# Fitting a helical minibinder to a polyketide cyclase family protein

How can a small protein cover exposed hydrocarbon without stranding the polar groups beside it? This site mixes aromatic and aliphatic side chains, which tend to avoid water, with charged and hydroxyl groups, which need partners when water is displaced. The target is a Bacteroidota protein of the polyketide cyclase / dehydrase and lipid transport family.

Target sequence: MENENNVVFTKIEIQATPEQVWNVLTDWNMLKEWSSSFIGISVSKPVKGEKFVSYFKNPLSSGNIALEHICTEYEEGVKFGWSGDIIGKIKDHHVYSLEPTPSGTTLFKQEDGLHGPHSKFFNFLAEHKMTAMYKRFNKELKIRVESIYLKY

The binder has 68 residues, forming two helices joined by a loop.

Starting sequence: DRDLREIRRLFREIQRLGRRAYKMMLNSDDGIFTAEEFRIIAELHALVAEFDRLLAAYLARQARRRRR

Co-folded model of the target and the binder:
Amino acid sequence: MENENNVVFTKIEIQATPEQVWNVLTDWNMLKEWSSSFIGISVSKPVKGEKFVSYFKNPLSSGNIALEHICTEYEEGVKFGWSGDIIGKIKDHHVYSLEPTPSGTTLFKQEDGLHGPHSKFFNFLAEHKMTAMYKRFNKELKIRVESIYLKY
Amino acid sequence: DRDLREIRRLFREIQRLGRRAYKMMLNSDDGIFTAEEFRIIAELHALVAEFDRLLAAYLARQARRRRR
Repeated sequence: MENENNVVFTKIEIQATPEQVWNVLTDWNMLKEWSSSFIGISVSKPVKGEKFVSYFKNPLSSGNIALEHICTEYEEGVKFGWSGDIIGKIKDHHVYSLEPTPSGTTLFKQEDGLHGPHSKFFNFLAEHKMTAMYKRFNKELKIRVESIYLKY
Repeated sequence: DRDLREIRRLFREIQRLGRRAYKMMLNSDDGIFTAEEFRIIAELHALVAEFDRLLAAYLARQARRRRR
């Protein structure tokens, strides 16, 4: 693997266990009910090394955006990652990961970045917007999970 | 050199479009890429690829001249 590191890193603490967060995250048919961006995948369960399609909401039309990926990591309750062609020879490597905290809550983390020719230039251009995109998803996941499992 | 002038022209255009793309992306708080942003990124990718091709050809010619 190329030695370039990912460049976008986000995290959020969710007041639920890793299992609870994972169940919401991977309930693919319900994603569209709470996510304004990532709304589903083409398979019931990703398999490491196999292709799948992800679906994203297009805010300017009623259509969806479909992107082909290869699953790079899939560990139940721990992590889900993928890579796909972005433009030319440039690919991404995006990972969701769940880390338990000492108090029993979850630190939900995302990392992503562009890899390949001139990727440092393109990462520089897009890093801020990618970070904003993933922070939005983090907040939406947190709200959904906590609405289900956190009672007053 | 004509080739070097074209390489420099592409570099300036890459800088111009890069600054424009960067500003557009910074001004979006919703985190959604627009069609115009995708178009500019695709254009930048094409310009960078052409810059690389011309620079590589230029450097190869200079290496041959030095071997004489």

All structures and binding effects here are computed, not measured. Each variant is made from the running best and compared with it, and its replacements carry forward only if it takes that place.

## Glu37Ala

Q: Glu37, in the binder's second helix, forms a salt bridge with target Lys129. Could Glu37Ala boost predicted affinity?

A: No, it is predicted to weaken binding greatly. No reliable bound structure emerges. Alanine lacks the carboxylate, which suggests that the charge pair helps position the binder.

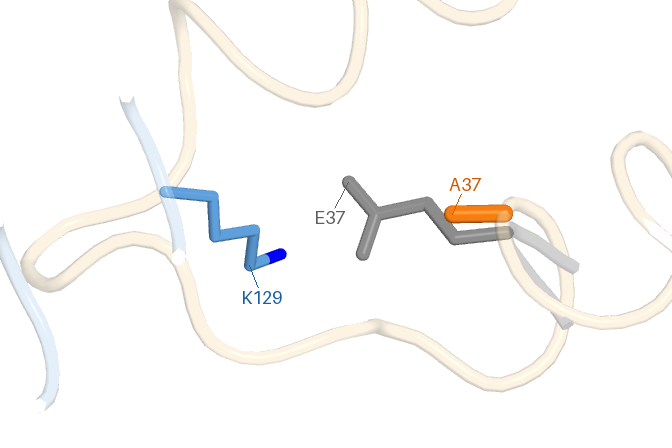
Glu37Ala overlaid on the earlier pose beside target Lys129, with the old side chain gray, the new one orange and target residues blue. In every panel, a dashed line is a polar contact in that particular model; only those that persist from model to model count as bonds in the text.

## Phe33Tyr, Leu44Gln and His45Asn

Q: Loop residue Phe33 touches target Lys129 and Met133. In the second helix, Leu44 meets target Phe121 and Phe122, and His45 meets target Ile87. Do these replacements compromise recognition?

A: Yes, predicted recognition is severely compromised. The binder's placement becomes uncertain. Polar groups may suit these hydrophobic neighbors poorly, but no single replacement can be blamed.

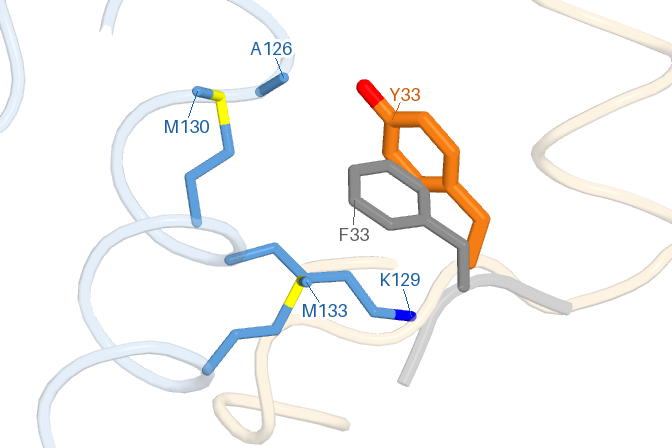
Phe33Tyr overlaid on the earlier pose, with target Ala126, Lys129, Met130 and Met133.

## Leu44Met

Q: Leu44 rests against target Phe121 and Phe122. Predict the consequence of Leu44Met for target engagement.

A: Weaker engagement is expected. There is no dependable pose to inspect. Methionine is also hydrophobic, so leucine's branched, less flexible shape may matter.

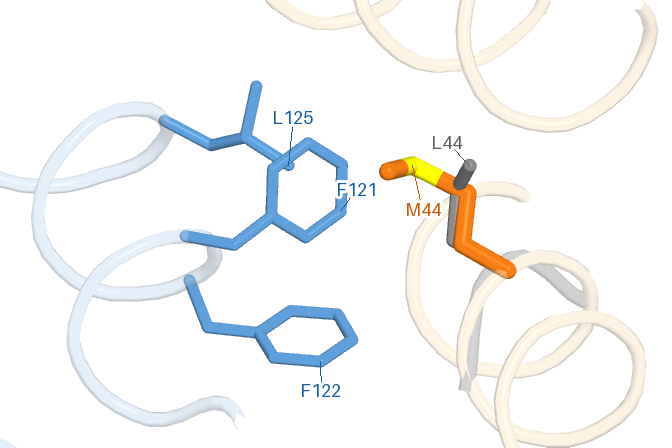
Leu44Met overlaid on the earlier pose, with target Phe121, Phe122 and Leu125.

## Ser28Tyr, Asp30Trp and Asp52Thr

Q: In the loop, Ser28 hydrogen-bonds to target Lys129 and Asp30 grazes target Arg136. Second-helix Asp52 hydrogen-bonds to target His118. Could these replacements boost predicted affinity?

A: No, modelled binding weakens sharply. The complex cannot be built reliably. Crowding in the loop and lost hydrogen bonds are both possible causes.

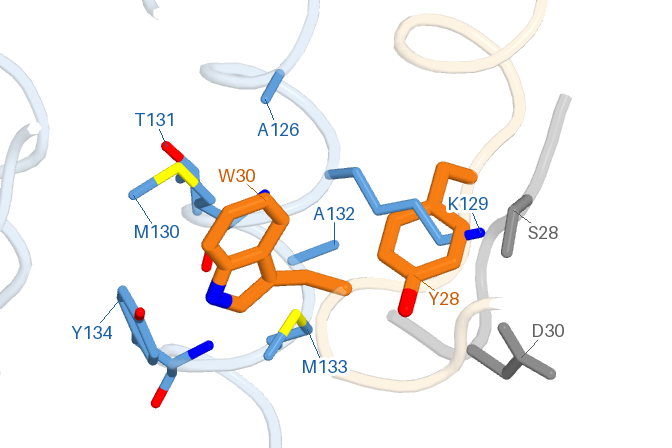
Asp30Trp and Ser28Tyr overlaid on the earlier pose, near target Lys129, Ala132 and Met133.

## Ile14Leu and Ile32Leu

Q: First-helix Ile14 touches target Phe121. Loop residue Ile32 touches target Pro59 and makes a backbone hydrogen bond to target Lys129. Do two leucines compromise recognition?

A: Yes, recognition is predicted to suffer. Leu14 has no steady contact, while Leu32 keeps the hydrogen bond but trades target Pro59 for Arg136. Branching apparently matters at one or both positions.

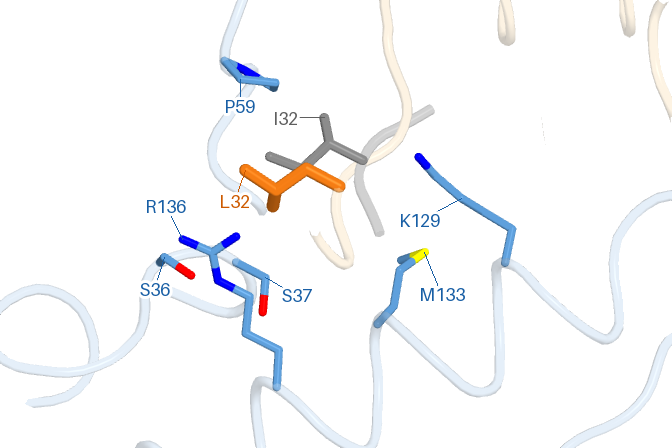
Ile32Leu with target Pro59, Lys129 and Arg136.

## Val48Phe

Q: Val48, in the second helix, lies against target His118. Predict the consequence of Val48Phe for engagement.

A: Much stronger engagement is expected, and this variant becomes the running best. Phe48 reaches target Phe121 and Phe122 as well as His118, and binder Ala21 gains contact with target Leu125. The ring plausibly fills space among the aromatics that valine cannot reach.

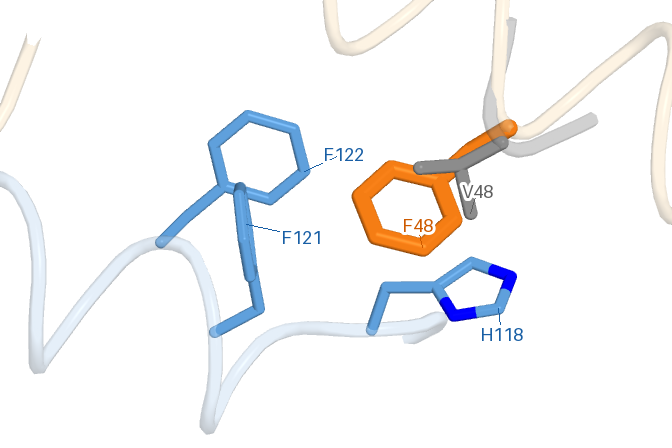
Val48Phe with target His118, Phe121 and Phe122.

## Ile41Val, His45Arg and Phe48Met

Q: Along the second helix, Ile41 touches target Phe122, His45 touches target Ile87, and Phe48 meets target His118, Phe121 and Phe122. Could these replacements boost predicted affinity?

A: No, computed binding falls steeply. All three positions keep those partners and Arg45 adds target Gly88, but binder Ile14 loses target Phe121. Removing the Phe48 ring may loosen the fit, though its effect is not isolated.

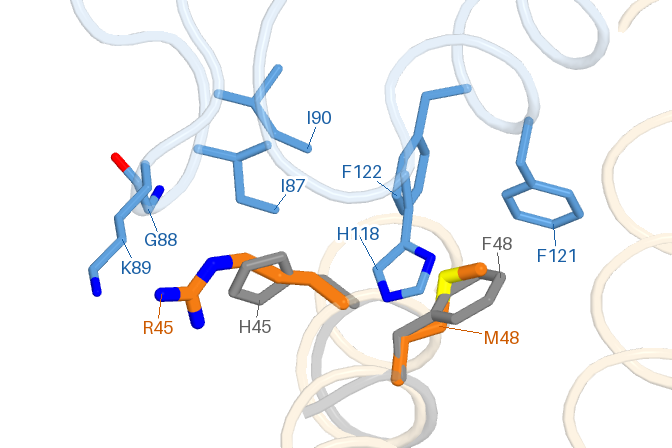
Phe48Met and His45Arg with target Ile87, Gly88, His118, Phe121 and Phe122.

## Gly31Asp and Ile41Leu

Q: Loop residue Gly31 only brushes target Lys129, Ala132 and Met133, while Ile41 touches target Phe122. Does this pair of replacements compromise recognition?

A: No, predicted recognition improves, and both join the running best. Asp31 hydrogen-bonds to target Ser36, touches Ser37 and forms a salt bridge with Arg136. Leu41 spans target Ile87 and Phe122. The new polar bonds, the broader packing or both could be responsible.

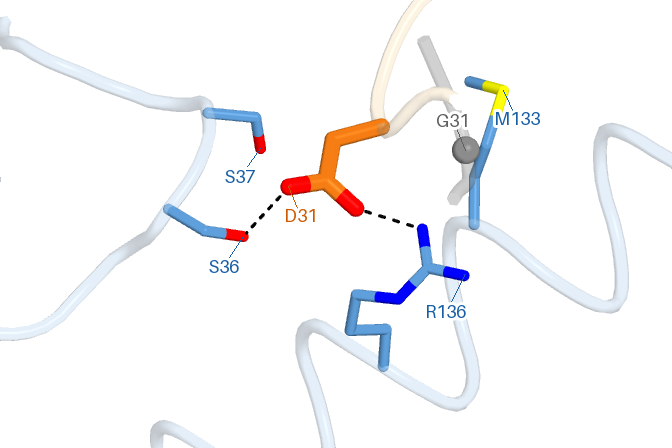
Gly31Asp with target Ser36, Ser37 and Arg136, the old binder overlaid on the new pose.

## Tyr22Leu and Asn27Gln

Q: In the first helix, Tyr22 lies against target Phe124 and Leu125, while Asn27 has no lasting contact. Predict the consequence of these replacements.

A: Essentially no change in engagement is expected. Leu22 keeps both partners and Gln27 finds none, suggesting that an aliphatic side chain can cover this patch too.

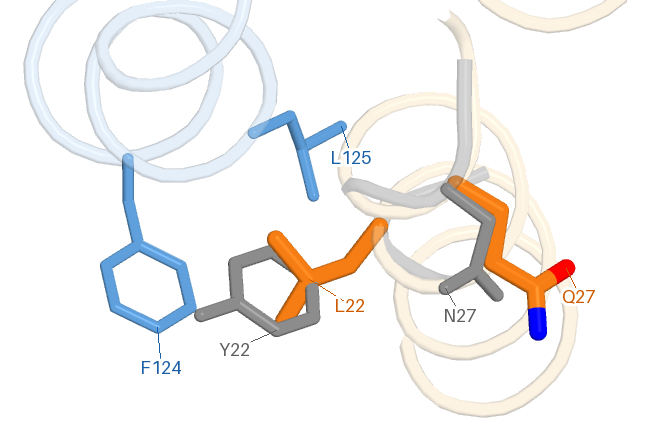
Tyr22Leu and Asn27Gln with target Phe124 and Leu125.

## Phe33Leu and Leu44Phe

Q: Phe33 now sits against target Ala126, Lys129 and Met130, and Leu44 against target Phe121 and Phe122. Could swapping their side chains boost predicted affinity?

A: No, the swap is predicted to weaken binding greatly. No trustworthy pose results. Composition is unchanged, so shape is the probable problem: a gap at position 33, crowding at 44, or both.

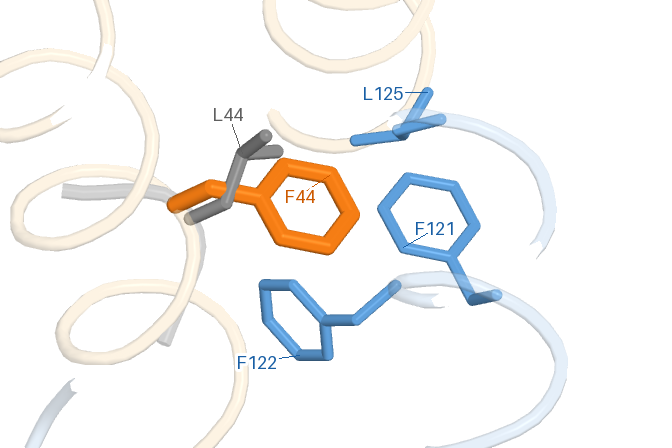
Leu44Phe overlaid on the earlier pose, with target Phe121, Phe122 and Leu125.

## Ala42Asn, Ala49Gln and Gln62Thr

Q: In the second helix, Ala42 grazes target Ile87, while Ala49 and Gln62 have no consistent target partner. Do these replacements compromise recognition?

A: No, predicted recognition is essentially unaffected. Asn42 only skims target Ile87 and Gly88, and the others remain unengaged, presumably facing water.

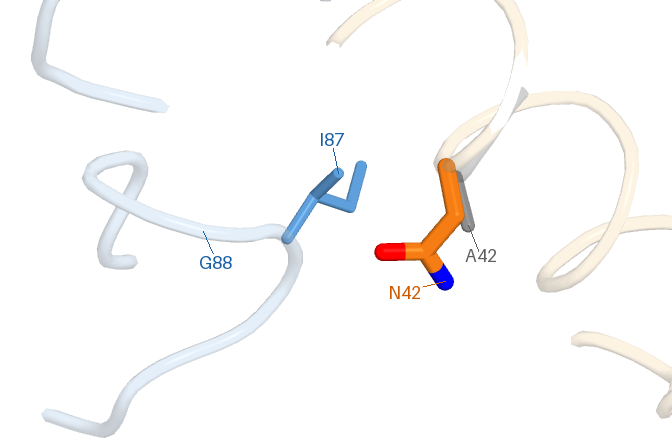
Ala42Asn with target Ile87 and Gly88.

## Met25Ile, Ala42Asn and Leu44Ala

Q: First-helix Met25 contacts target Leu125, Ala126 and Lys129. Ala42 grazes target Ile87, and Leu44 meets target Phe121 and Phe122. Predict the consequence of replacing all three.

A: The prediction is weaker engagement. Ile25 misses target Ala126, Asn42 stays peripheral, and Ala44 keeps its partners with a smaller side chain. Binder Asp31 also loses its bond to target Ser36. Shorter reach at position 25 or 44 may be the cause.

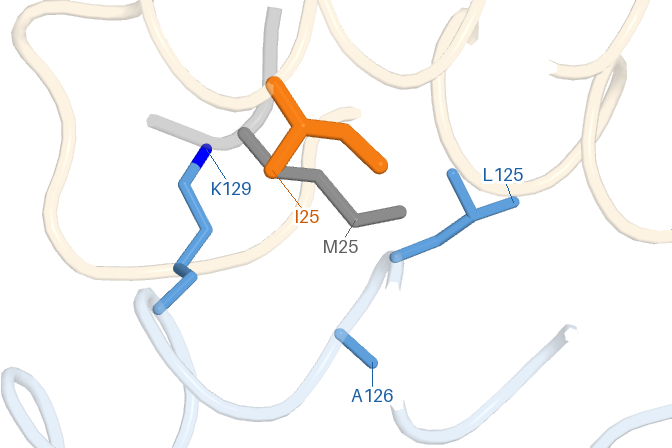
Met25Ile with target Leu125, Ala126 and Lys129.

## Asp31Glu and Asp52Glu

Q: Asp31 bonds with target Ser36 and Arg136, and Asp52 with target His118. Could lengthening both acids boost predicted affinity?

A: No, modelled binding drops sharply. The bonds persist, but Glu31 lies near target Glu140. Repulsion between like charges could contribute, as could the cost of ordering two longer side chains.

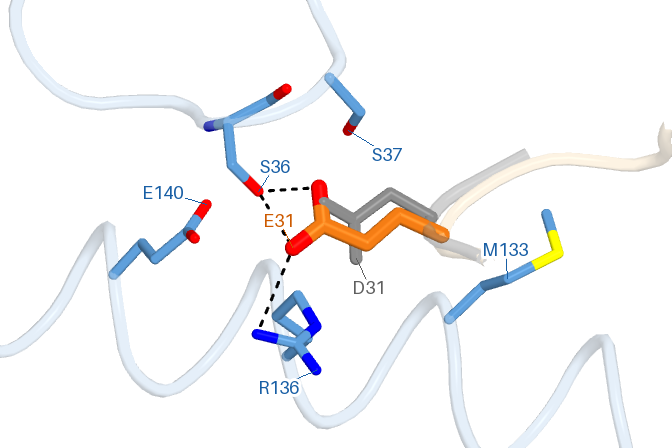
Asp31Glu with target Ser36, Arg136 and Glu140.

## Tyr22Pro

Q: Tyr22 covers target Phe124 and Leu125. Does Tyr22Pro compromise recognition?

A: Yes, predicted recognition is badly compromised. Pro22 keeps both partners, but binder Ile14, Met25 and Ser28 each lose a contact. Proline lacks the amide hydrogen used in helical bonding, so it probably distorts the first helix in a way leucine does not.

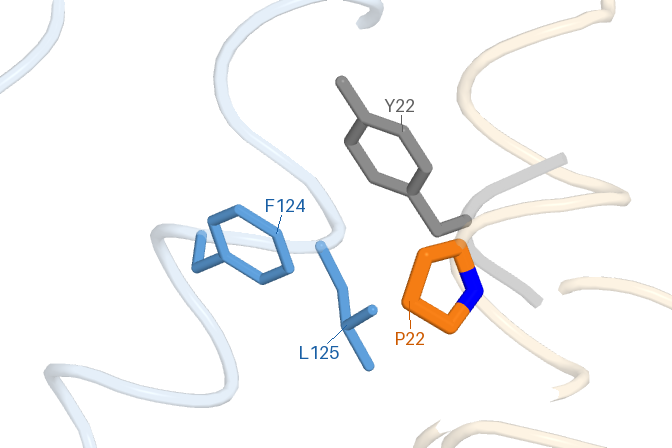
Tyr22Pro with target Phe124 and Leu125.

## Ala42Asn

Q: Ala42 makes glancing contact with target Ile87. Predict the consequence of Ala42Asn alone.

A: Engagement is expected to stay about the same. Asn42 settles against target Ile87 but forms no hydrogen bond across the interface, so its amide seems to add little.

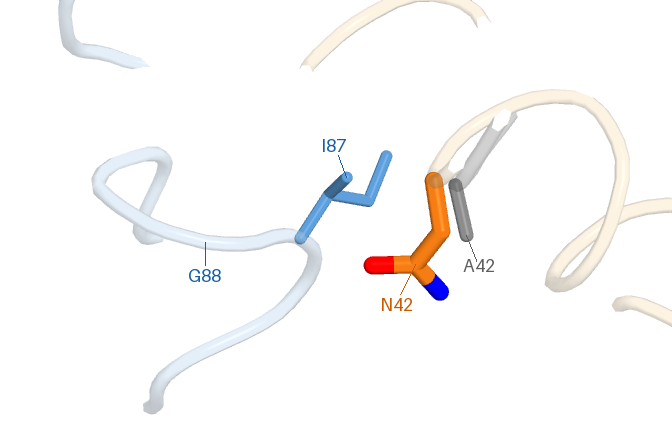
Ala42Asn beside target Ile87 and Gly88.

## Tyr22Leu

Q: Tyr22 rests on target Phe124 and Leu125. Could Tyr22Leu alone boost predicted affinity?

A: No, computed binding stays about level. Leucine touches the same pair and suits a helix, implying that neither tyrosine's ring nor its hydroxyl is required.

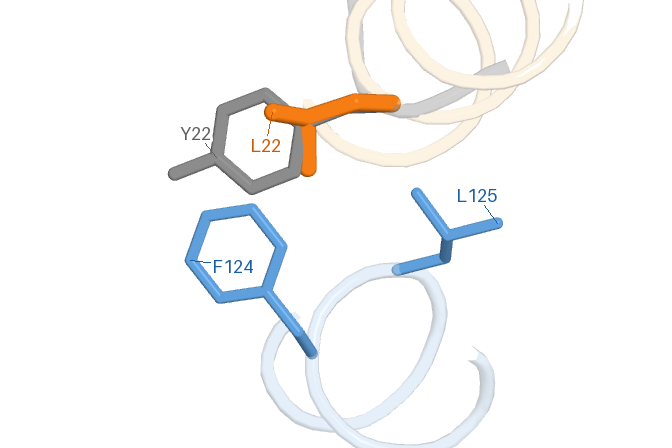
Tyr22Leu with target Phe124 and Leu125.

## Met25Gln

Q: Met25 nestles among target Leu125, Ala126 and Lys129. Does Met25Gln compromise recognition?

A: Yes, recognition is predicted to suffer greatly. Gln25 hydrogen-bonds to the backbone of target Leu125 and touches His128, but leaves Ala126 and Lys129. Binder Asp31, Ile32 and Glu37 lose contacts too. One new bond apparently cannot repay the lost nonpolar packing.

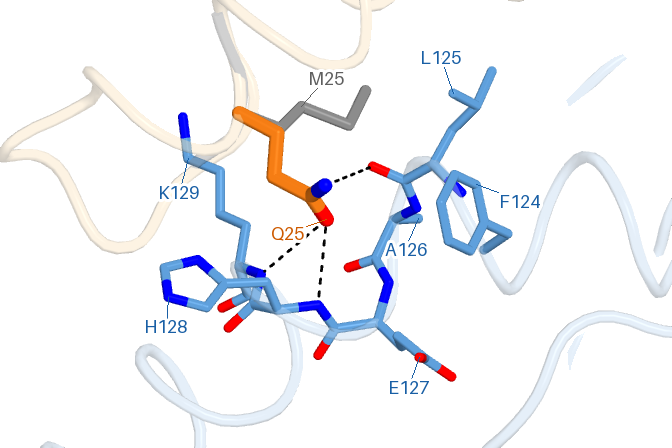
Met25Gln with target Leu125, Ala126, His128 and Lys129.

## Phe11Arg, Ala42Asn and His45Tyr

Q: First-helix Phe11 has no stable target contact, and Ala42 grazes target Ile87. His45 now touches target Ile87, Gly88 and Ile90 and hydrogen-bonds to the Lys89 backbone. Predict the consequence of these replacements.

A: Stronger engagement is expected, and all three enter the running best. Tyr45 preserves histidine's contacts and adds target Phe122, while Arg11 stays unengaged and Asn42 marginal. Since Ala42Asn alone is neutral, the larger ring is the likeliest contributor, although Arg11 may also help.

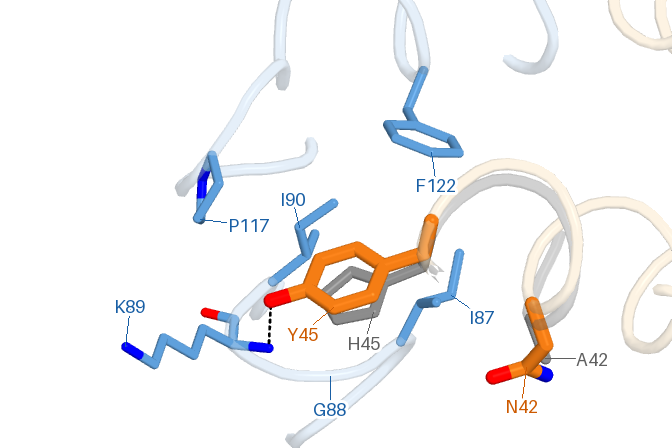
His45Tyr and Ala42Asn with target Ile87, Gly88, Lys89, Ile90 and Phe122.

## Ser28Asp

Q: Loop residue Ser28 touches target Lys129 and hydrogen-bonds to it. Could Ser28Asp boost predicted affinity?

A: No, it is predicted to weaken binding. Asp28 forms a salt bridge with the lysine, but binder Met25 loses contact with it. With binder Glu37 already pairing that charge, a second carboxylate may not recover the cost of shedding water.

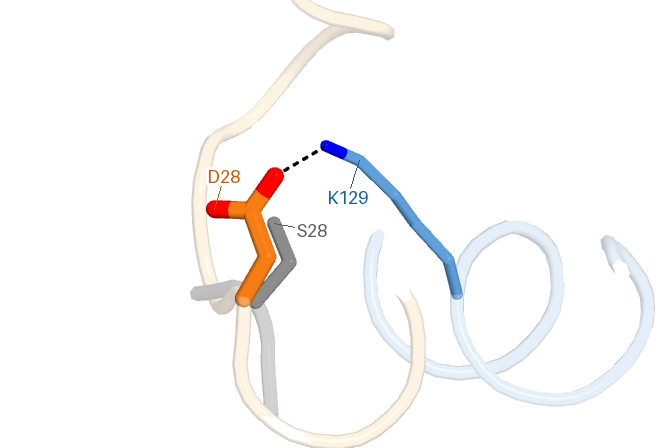
Ser28Asp with target Lys129.

## What this target wants from a binder

The overall best design carries Phe11Arg, Gly31Asp, Ile41Leu, Ala42Asn, His45Tyr and Val48Phe. Its interface is confidently modelled, and its predicted binding is far better than the starting design's.

Final sequence: DRDLREIRRLRREIQRLGRRAYKMMLNSDDDIFTAEEFRILNELYALFAEFDRLLAAYLARQARRRRR

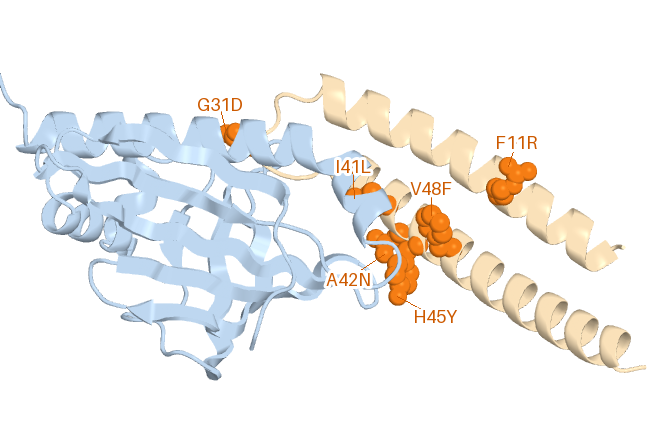
The final complex, with the target pale blue, the binder pale orange and side chains that differ from the start as orange spheres.

Along the binder's second helix, the predictions favor a fitted hydrophobic face against target Ile87, His118, Phe121 and Phe122. Phenylalanine at binder position 48 has the clearest support, and leucine is preferred to methionine at 44. Leu41 and Tyr45 complete this face, though each arrives with other replacements. On the first helix, the predictions favor methionine at 25 and accept tyrosine or leucine at 22.

Around the loop, they favor binder Ser28 and Glu37 for target Lys129. Combined variants also point to keeping binder Ile14, Ile32 and Phe33, and to short acids: Asp31 for target Ser36 and Arg136, and Asp52 for target His118. Binder positions 27, 42, 49 and 62 tolerate the polar replacements tried.

The predictions disfavor proline at binder position 22, a polar amide at 25, an extra acid at 28 and loss of the acid at 37. A new hydrogen bond or salt bridge appears worthwhile only where the surrounding fit holds.